User: The target is bacterial 2-isopropylmalate synthase.

Target sequence: MRFTTTVLQARKTATGLPVPPEVIEALGAGKRPPVVVTLDGGYSYRSAVGVMGAQSLIPLSAEHREAAGIAAGDTVEVTIDVDTLPRTVDVPDDLGAALDAAGVRAAFEALSNSRQRALVDPVLQAKTPETRERRVAKAADSLRG

Starting minibinder: SERLMRMTREEVGMDGLSKKQKRLVDREMERVLREFSDVDSPDDLFILLAFPIAEFVKKLLAQ

Advisor: All structures and binding outcomes here are computed predictions, not measurements.

User: The first mutant combines D40P and L48F. Binder D40, in a loop, forms a salt bridge with target R117, and L48, in helix 3, rests against target M52 and P59. Does it gain or lose predicted affinity?

Advisor: It gains predicted affinity and becomes the baseline. P40 trades the salt bridge for packing against target S47 and A48, while F48 keeps the leucine's partners and adds target V49 and G50. The ring probably covers this nonpolar patch more fully, though either mutation could be responsible.

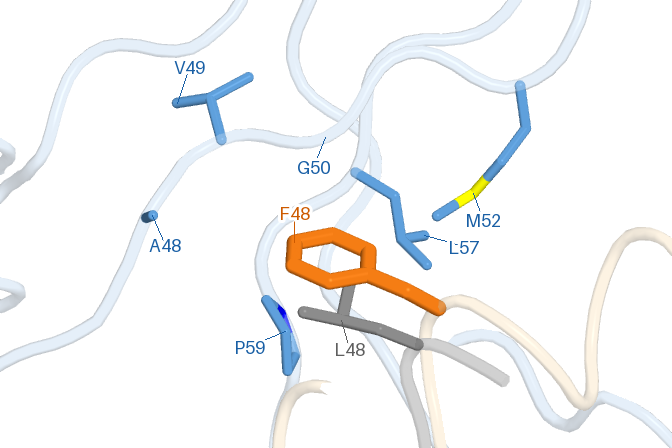
L48F near target V49, G50, M52 and P59, with the old side chain gray, the new one orange and target residues blue. Here and below, any dashes link polar atoms that lie close in one sampled model; the discussion ignores those that don't recur across predictions.

User: Binder E2, in helix 1, has no lasting target contact. Is E2Y a predicted upgrade or downgrade?

Advisor: Neither; it is a sideways move in the predictions, so the baseline stays. Y2 also finds no steady partner. Elsewhere, binder E11 gains a hydrogen bond to the backbone of target R11, and binder E35 loses its bonds to target R32.

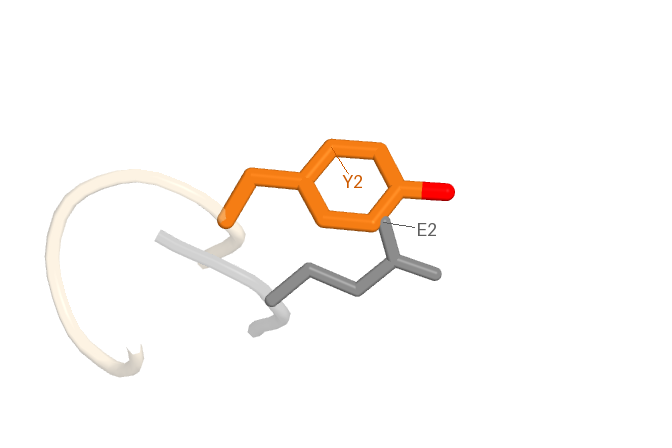
E2Y, with no target residue close enough to draw.

User: Binder E35, in helix 2, holds target R32 through a salt bridge and a backbone hydrogen bond. Is the binder improved by E35K?

Advisor: It appears not; predicted binding hardly changes, and E35 stays. K35 makes no stable target contact. Since even reversing the charge is tolerated, this pairing probably contributes little.

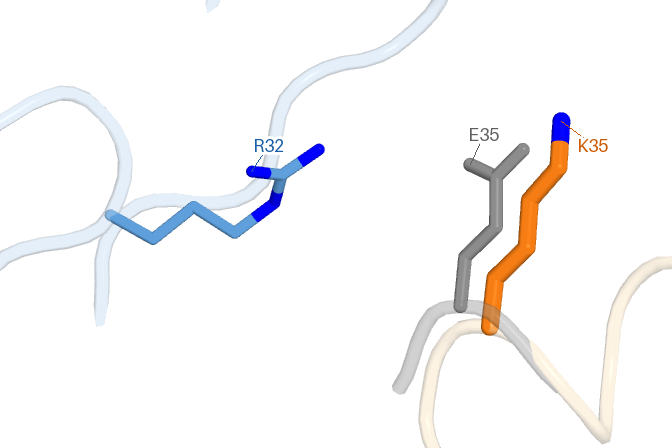
E35K beside target R32.

User: Binder P52, in helix 3, lies against target M52. Is P52A expected to enhance or reduce affinity?

Advisor: It is expected to enhance it, and it joins the baseline. A52 only grazes target M52. The salt bridge to target R32 passes from binder E35 to D38, and binder P40 leaves target S47 and A48. These contacts do not clearly explain the gain. Alanine may make the helix more regular by restoring the backbone NH that proline lacks.

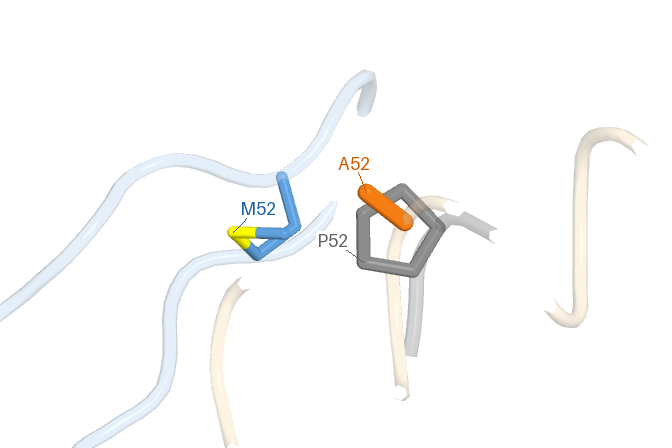
P52A beside target M52.

User: Binder E55, in helix 3, has no steady partner on the target. Does E55I gain or lose predicted affinity?

Advisor: Neither gain nor loss is predicted, so the baseline is unchanged. I55 brushes target M52, perhaps too lightly to matter, and binder F48 picks up contact with target V49.

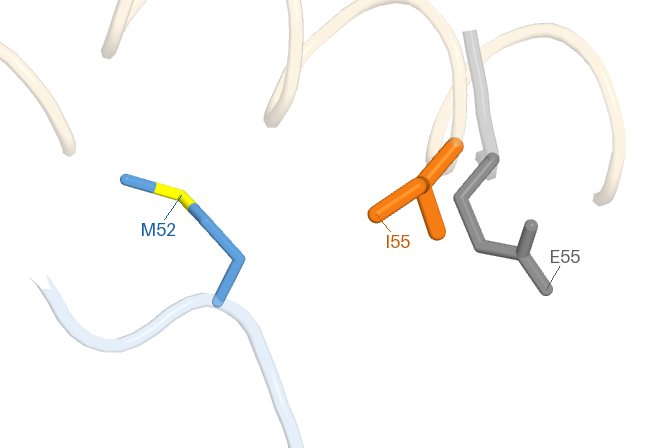
E55I beside target M52.

User: Binder V12, in helix 1, makes a backbone hydrogen bond to target R11, and binder F48 covers target G50, M52 and P59. Is V12I with F48L a predicted upgrade or downgrade?

Advisor: A predicted downgrade, so neither is kept. I12 retains the hydrogen bond and adds packing against target R11, while L48 loses target G50. Binder E11, E35 and I47 gain contacts without rescuing the mutant. Losing the ring is a plausible cause, consistent with the first mutant, but neither comparison isolates position 48.

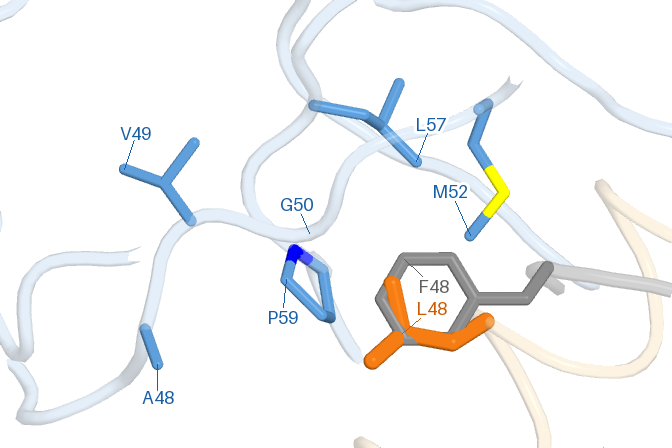
F48L near target V49, G50, M52 and P59.

User: Binder loop residue D38 packs and forms a salt bridge with target R32, while A50, in helix 3, just reaches target A10 and A14. Is the binder improved by D38A with A50E?

Advisor: It appears not; predicted binding worsens sharply, and both are dropped. A38 only skims target R87 and R117, leaving the salt bridge to binder E35. E50 presses against target A10 and A14, and binder E10 and E11 lose their hydrogen bonds to target K12. A carboxylate crowded against these alanines may disturb the grip on that target loop, although D38A could share the blame.

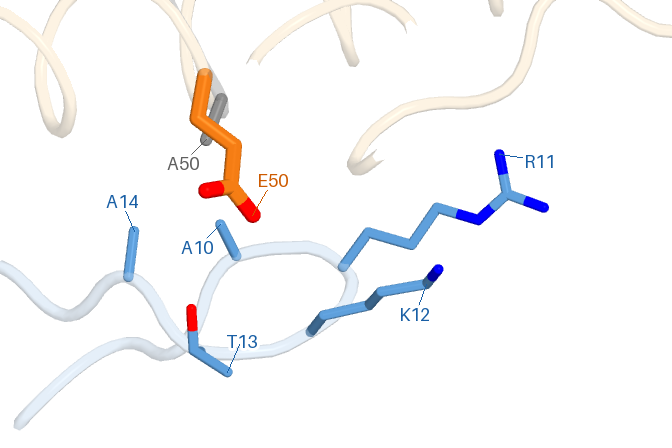
A50E beside the target loop from A10 to A14.

User: Binder F36, in helix 2, sits against target R32 and M52. Is F36Y expected to enhance or reduce affinity?

Advisor: It is expected to enhance it, and Y36 is carried forward. Tyrosine keeps both contacts, adds target G50, and hydrogen bonds to target R32 and the backbone of V51. Binder F48 gains target V49, while binder D38 loses its salt bridge. The hydroxyl likely helps by adding a polar anchor while preserving the ring's packing.

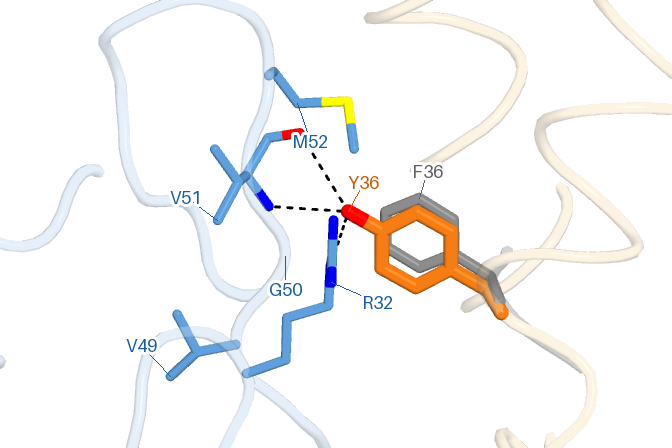
F36Y near target R32, G50, V51 and M52, with the old binder laid onto the new pose.

User: Binder M14 lies in a loop with no persistent target contact. Does M14T gain or lose predicted affinity?

Advisor: Predicted affinity stays about level, and M14 remains. T14 does not engage the target either, which probably explains the indifference.

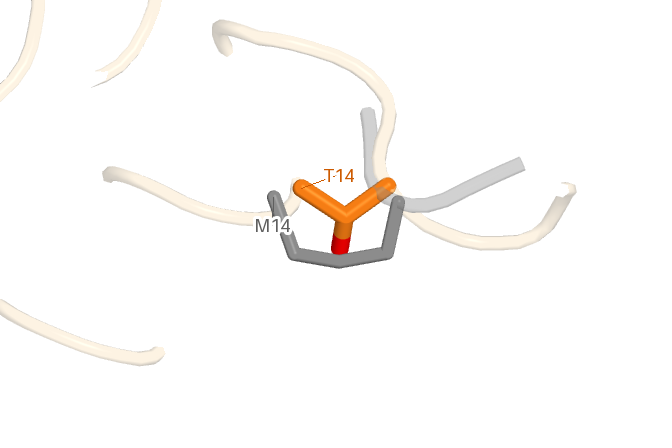
M14T, with no target residue near enough to show.

User: Binder Y36 contacts target R32, G50, V51 and M52. Binder D43, in helix 3, touches target S61 and sits near the like charge of target E63. Is Y36Q with D43Y a predicted upgrade or downgrade?

Advisor: A large predicted downgrade, so the baseline holds. Q36 loses the tyrosine's hydrogen bonds and scarcely reaches its partners, while Y43 still touches target S61. Losing the aromatic anchor probably outweighs any relief of charge repulsion, though Y43 may carry its own cost.

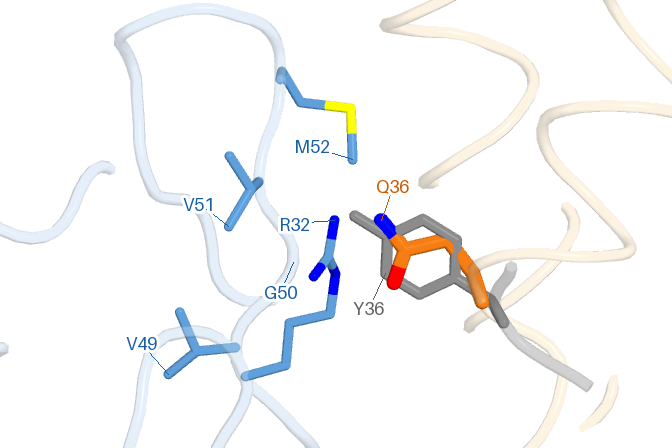
Y36Q near target R32, G50, V51 and M52.

User: Binder E2 and E55 both lack steady target contacts in the baseline. Is the binder improved by E2Y and E55I together?

Advisor: It appears so; predicted binding improves, and both enter the baseline. I55 now settles against target M52, while Y2 still has no stable partner. Isoleucine may extend the nonpolar cover around that methionine. Each mutation alone is about neutral on an earlier baseline, so the gain may depend on their pairing or on changes adopted since, such as F36Y.

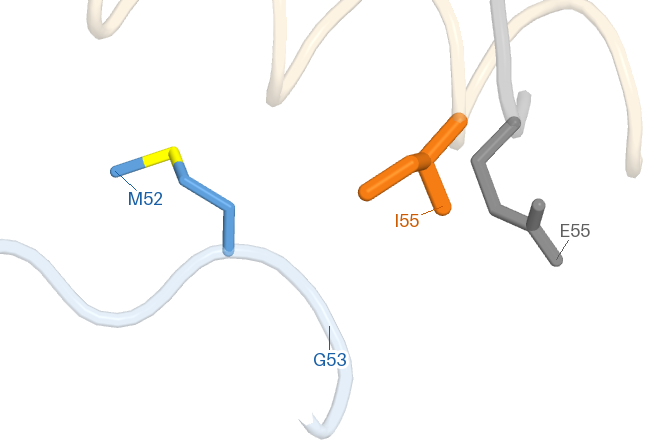
E55I beside target M52 and G53.

User: Binder E11, in helix 1, lies along target R11 to A14, hydrogen bonding to the backbone of K12, T13 and A14 and to the T13 side chain. Binder F48 covers target V49, G50, M52 and P59. Is E11Y with F48W expected to enhance or reduce affinity?

Advisor: It is expected to reduce it greatly, and neither is adopted. Y11 keeps the backbone bonds and reaches target A10, but loses the bond to the T13 side chain. W48 adds target A48. Meanwhile, binder E10, Y36 and P40 lose contacts with target K12, M52 and R87, respectively. One or both larger side chains may gain local contact at the expense of the overall fit.

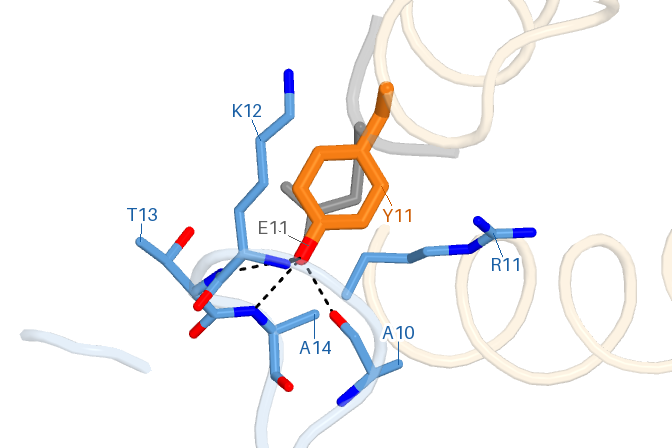
E11Y beside the target loop from A10 to A14.

User: Binder loop residue V39 makes a backbone hydrogen bond to target R117. Binder F51, in helix 3, nestles among target L8, Q9, A10, T15, G16, M52 and L57. Does V39K with F51V gain or lose predicted affinity?

Advisor: It loses a great deal of predicted affinity, so the baseline stands. V51 retains only target M52 and L57, and K39 merely grazes target R32 and A48. Binder E35, Y36 and A54 also lose contacts. Valine seems too small for the phenylalanine's pocket, though the lost bond at position 39 and a lysine near target R32 could also hurt.

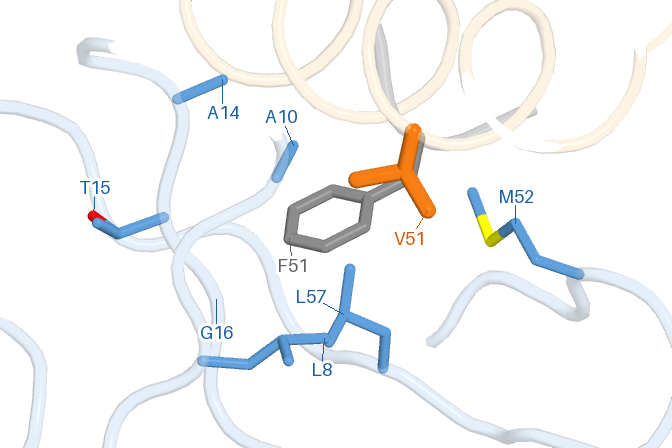
F51V among target L8, A10, T15, G16, M52 and L57.

User: Binder S37, in the loop after helix 2, shares a backbone-to-backbone hydrogen bond with target S114. Is S37P a predicted upgrade or downgrade?

Advisor: A predicted downgrade, so S37 stays. P37 loses that bond and only brushes target N113 and S114. Binder E35 loses its backbone bond to target R32, although binder Y36 gains a hydrogen bond to that arginine. Proline's missing NH and restricted geometry probably suit this backbone pairing poorly.

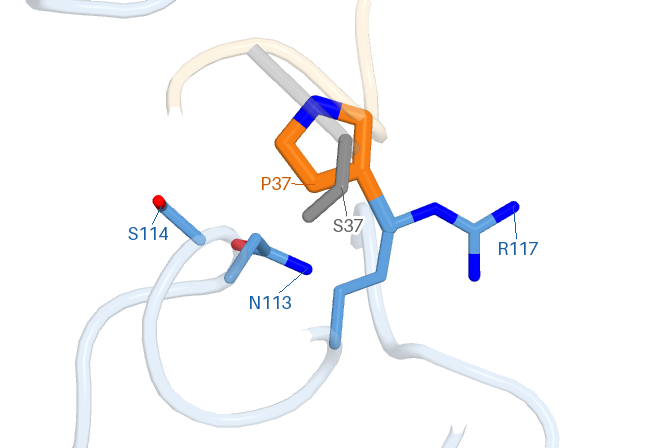
S37P near target N113, S114 and R117, with the old binder laid onto the new pose.

User: Binder F48 rests on target V49, G50, M52 and P59. Is the binder improved by F48R?

Advisor: It appears not; predicted binding becomes far worse, and F48 is retained. R48 hydrogen bonds to the backbone of target A48 and keeps M52 and P59, but gives up V49 and G50. Binder Y36 also loses target G50 and M52, and binder E35 loses its backbone bond to target R32. A flexible, charged side chain is likely a poor match for this nonpolar patch, even with a new hydrogen bond.

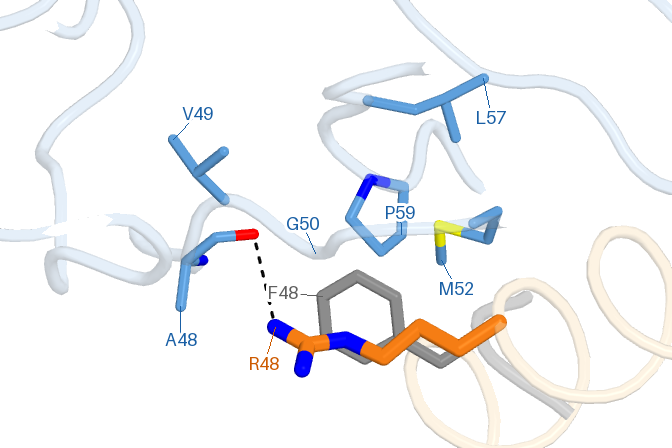
F48R near target A48, V49, G50, M52 and P59.

User: Binder V12 bonds through its backbone to target R11, and I47, in helix 3, fits against target A14, P59, L60 and S61. Is V12W with I47R expected to enhance or reduce affinity?

Advisor: It is expected to reduce it severely, and both are discarded. The mutant cannot be placed reliably on the target, so its contacts are unknown. Charge at the snug position 47 or bulk at position 12 could be responsible.

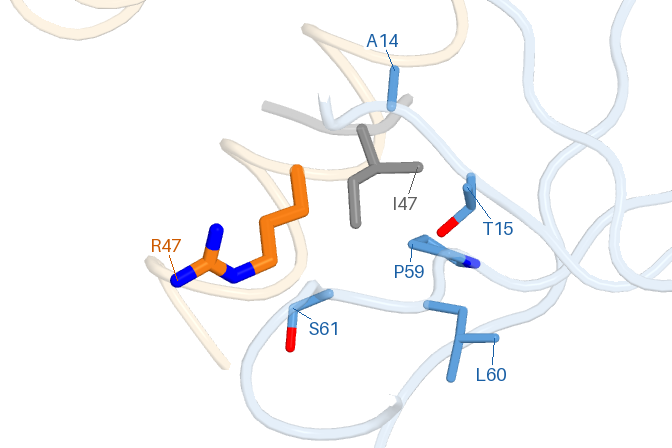
I47R near target A14, P59, L60 and S61.

User: Binder Y36 leans on target R32, G50 and M52 and bonds to the V51 backbone, while binder I47 meets target A14 and P59 to S61. Does Y36N with I47M gain or lose predicted affinity?

Advisor: It loses heavily in predicted affinity, leaving the baseline as it is. The binding arrangement is too uncertain to read contacts from. Asparagine removes the ring, as glutamine does in the earlier Y36Q mutant, and methionine may fit less well than branched isoleucine, but their effects cannot be separated.

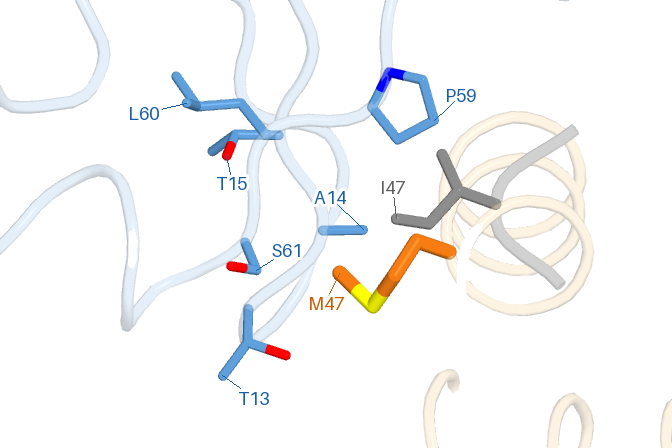
I47M near target A14, P59, L60 and S61.

User: Which design is best overall, and what does this target want from a binder?

Advisor: The best carries E2Y, F36Y, D40P, L48F, P52A and E55I. It is predicted to bind far better than the start, with a confidently modelled interface.

Its sequence: SYRLMRMTREEVGMDGLSKKQKRLVDREMERVLREYSDVPSPDDLFIFLAFAIAIFVKKLLAQ

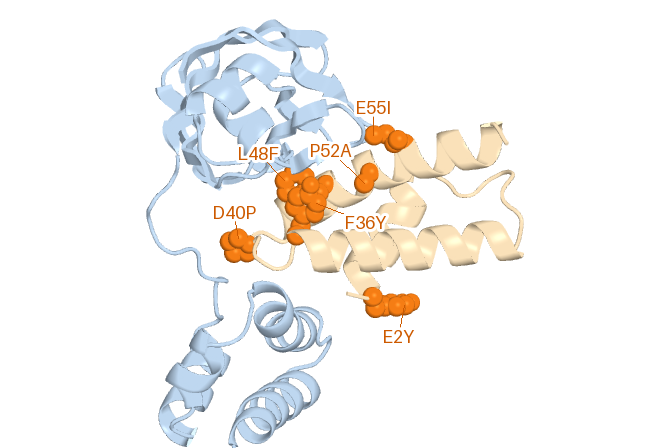
The final complex, with the target pale blue, the binder pale orange and side chains that differ from the start as orange spheres.

The predictions favor a nonpolar face on binder helix 3 that covers target M52 and P59. That means phenylalanine at 48, a large ring at 51 reaching toward target L8 and L57, and isoleucine at 47 and 55, with alanine preferred to proline at 52. Beside this face, they favor tyrosine at binder position 36, whose ring packs while its hydroxyl can reach the backbone of target V51. The preferences at 47, 51 and 55 are less certain because they rest on paired mutations.

Around that core, the favored design keeps hydrogen bonds from binder E10, E11 and V12 to the target loop from R11 to A14, from binder D44 to target S47, and from the backbone of binder S37 and V39 to target S114 and R117. Binder positions 14 and 35 tolerate the changes tried.

The predictions disfavor arginine at binder position 48 and proline at 37. With the same caution about paired mutations, they also argue against removing the rings at 36, 48 or 51, adding bulk at 11, 12 or 48, and placing charge at 47 or 50.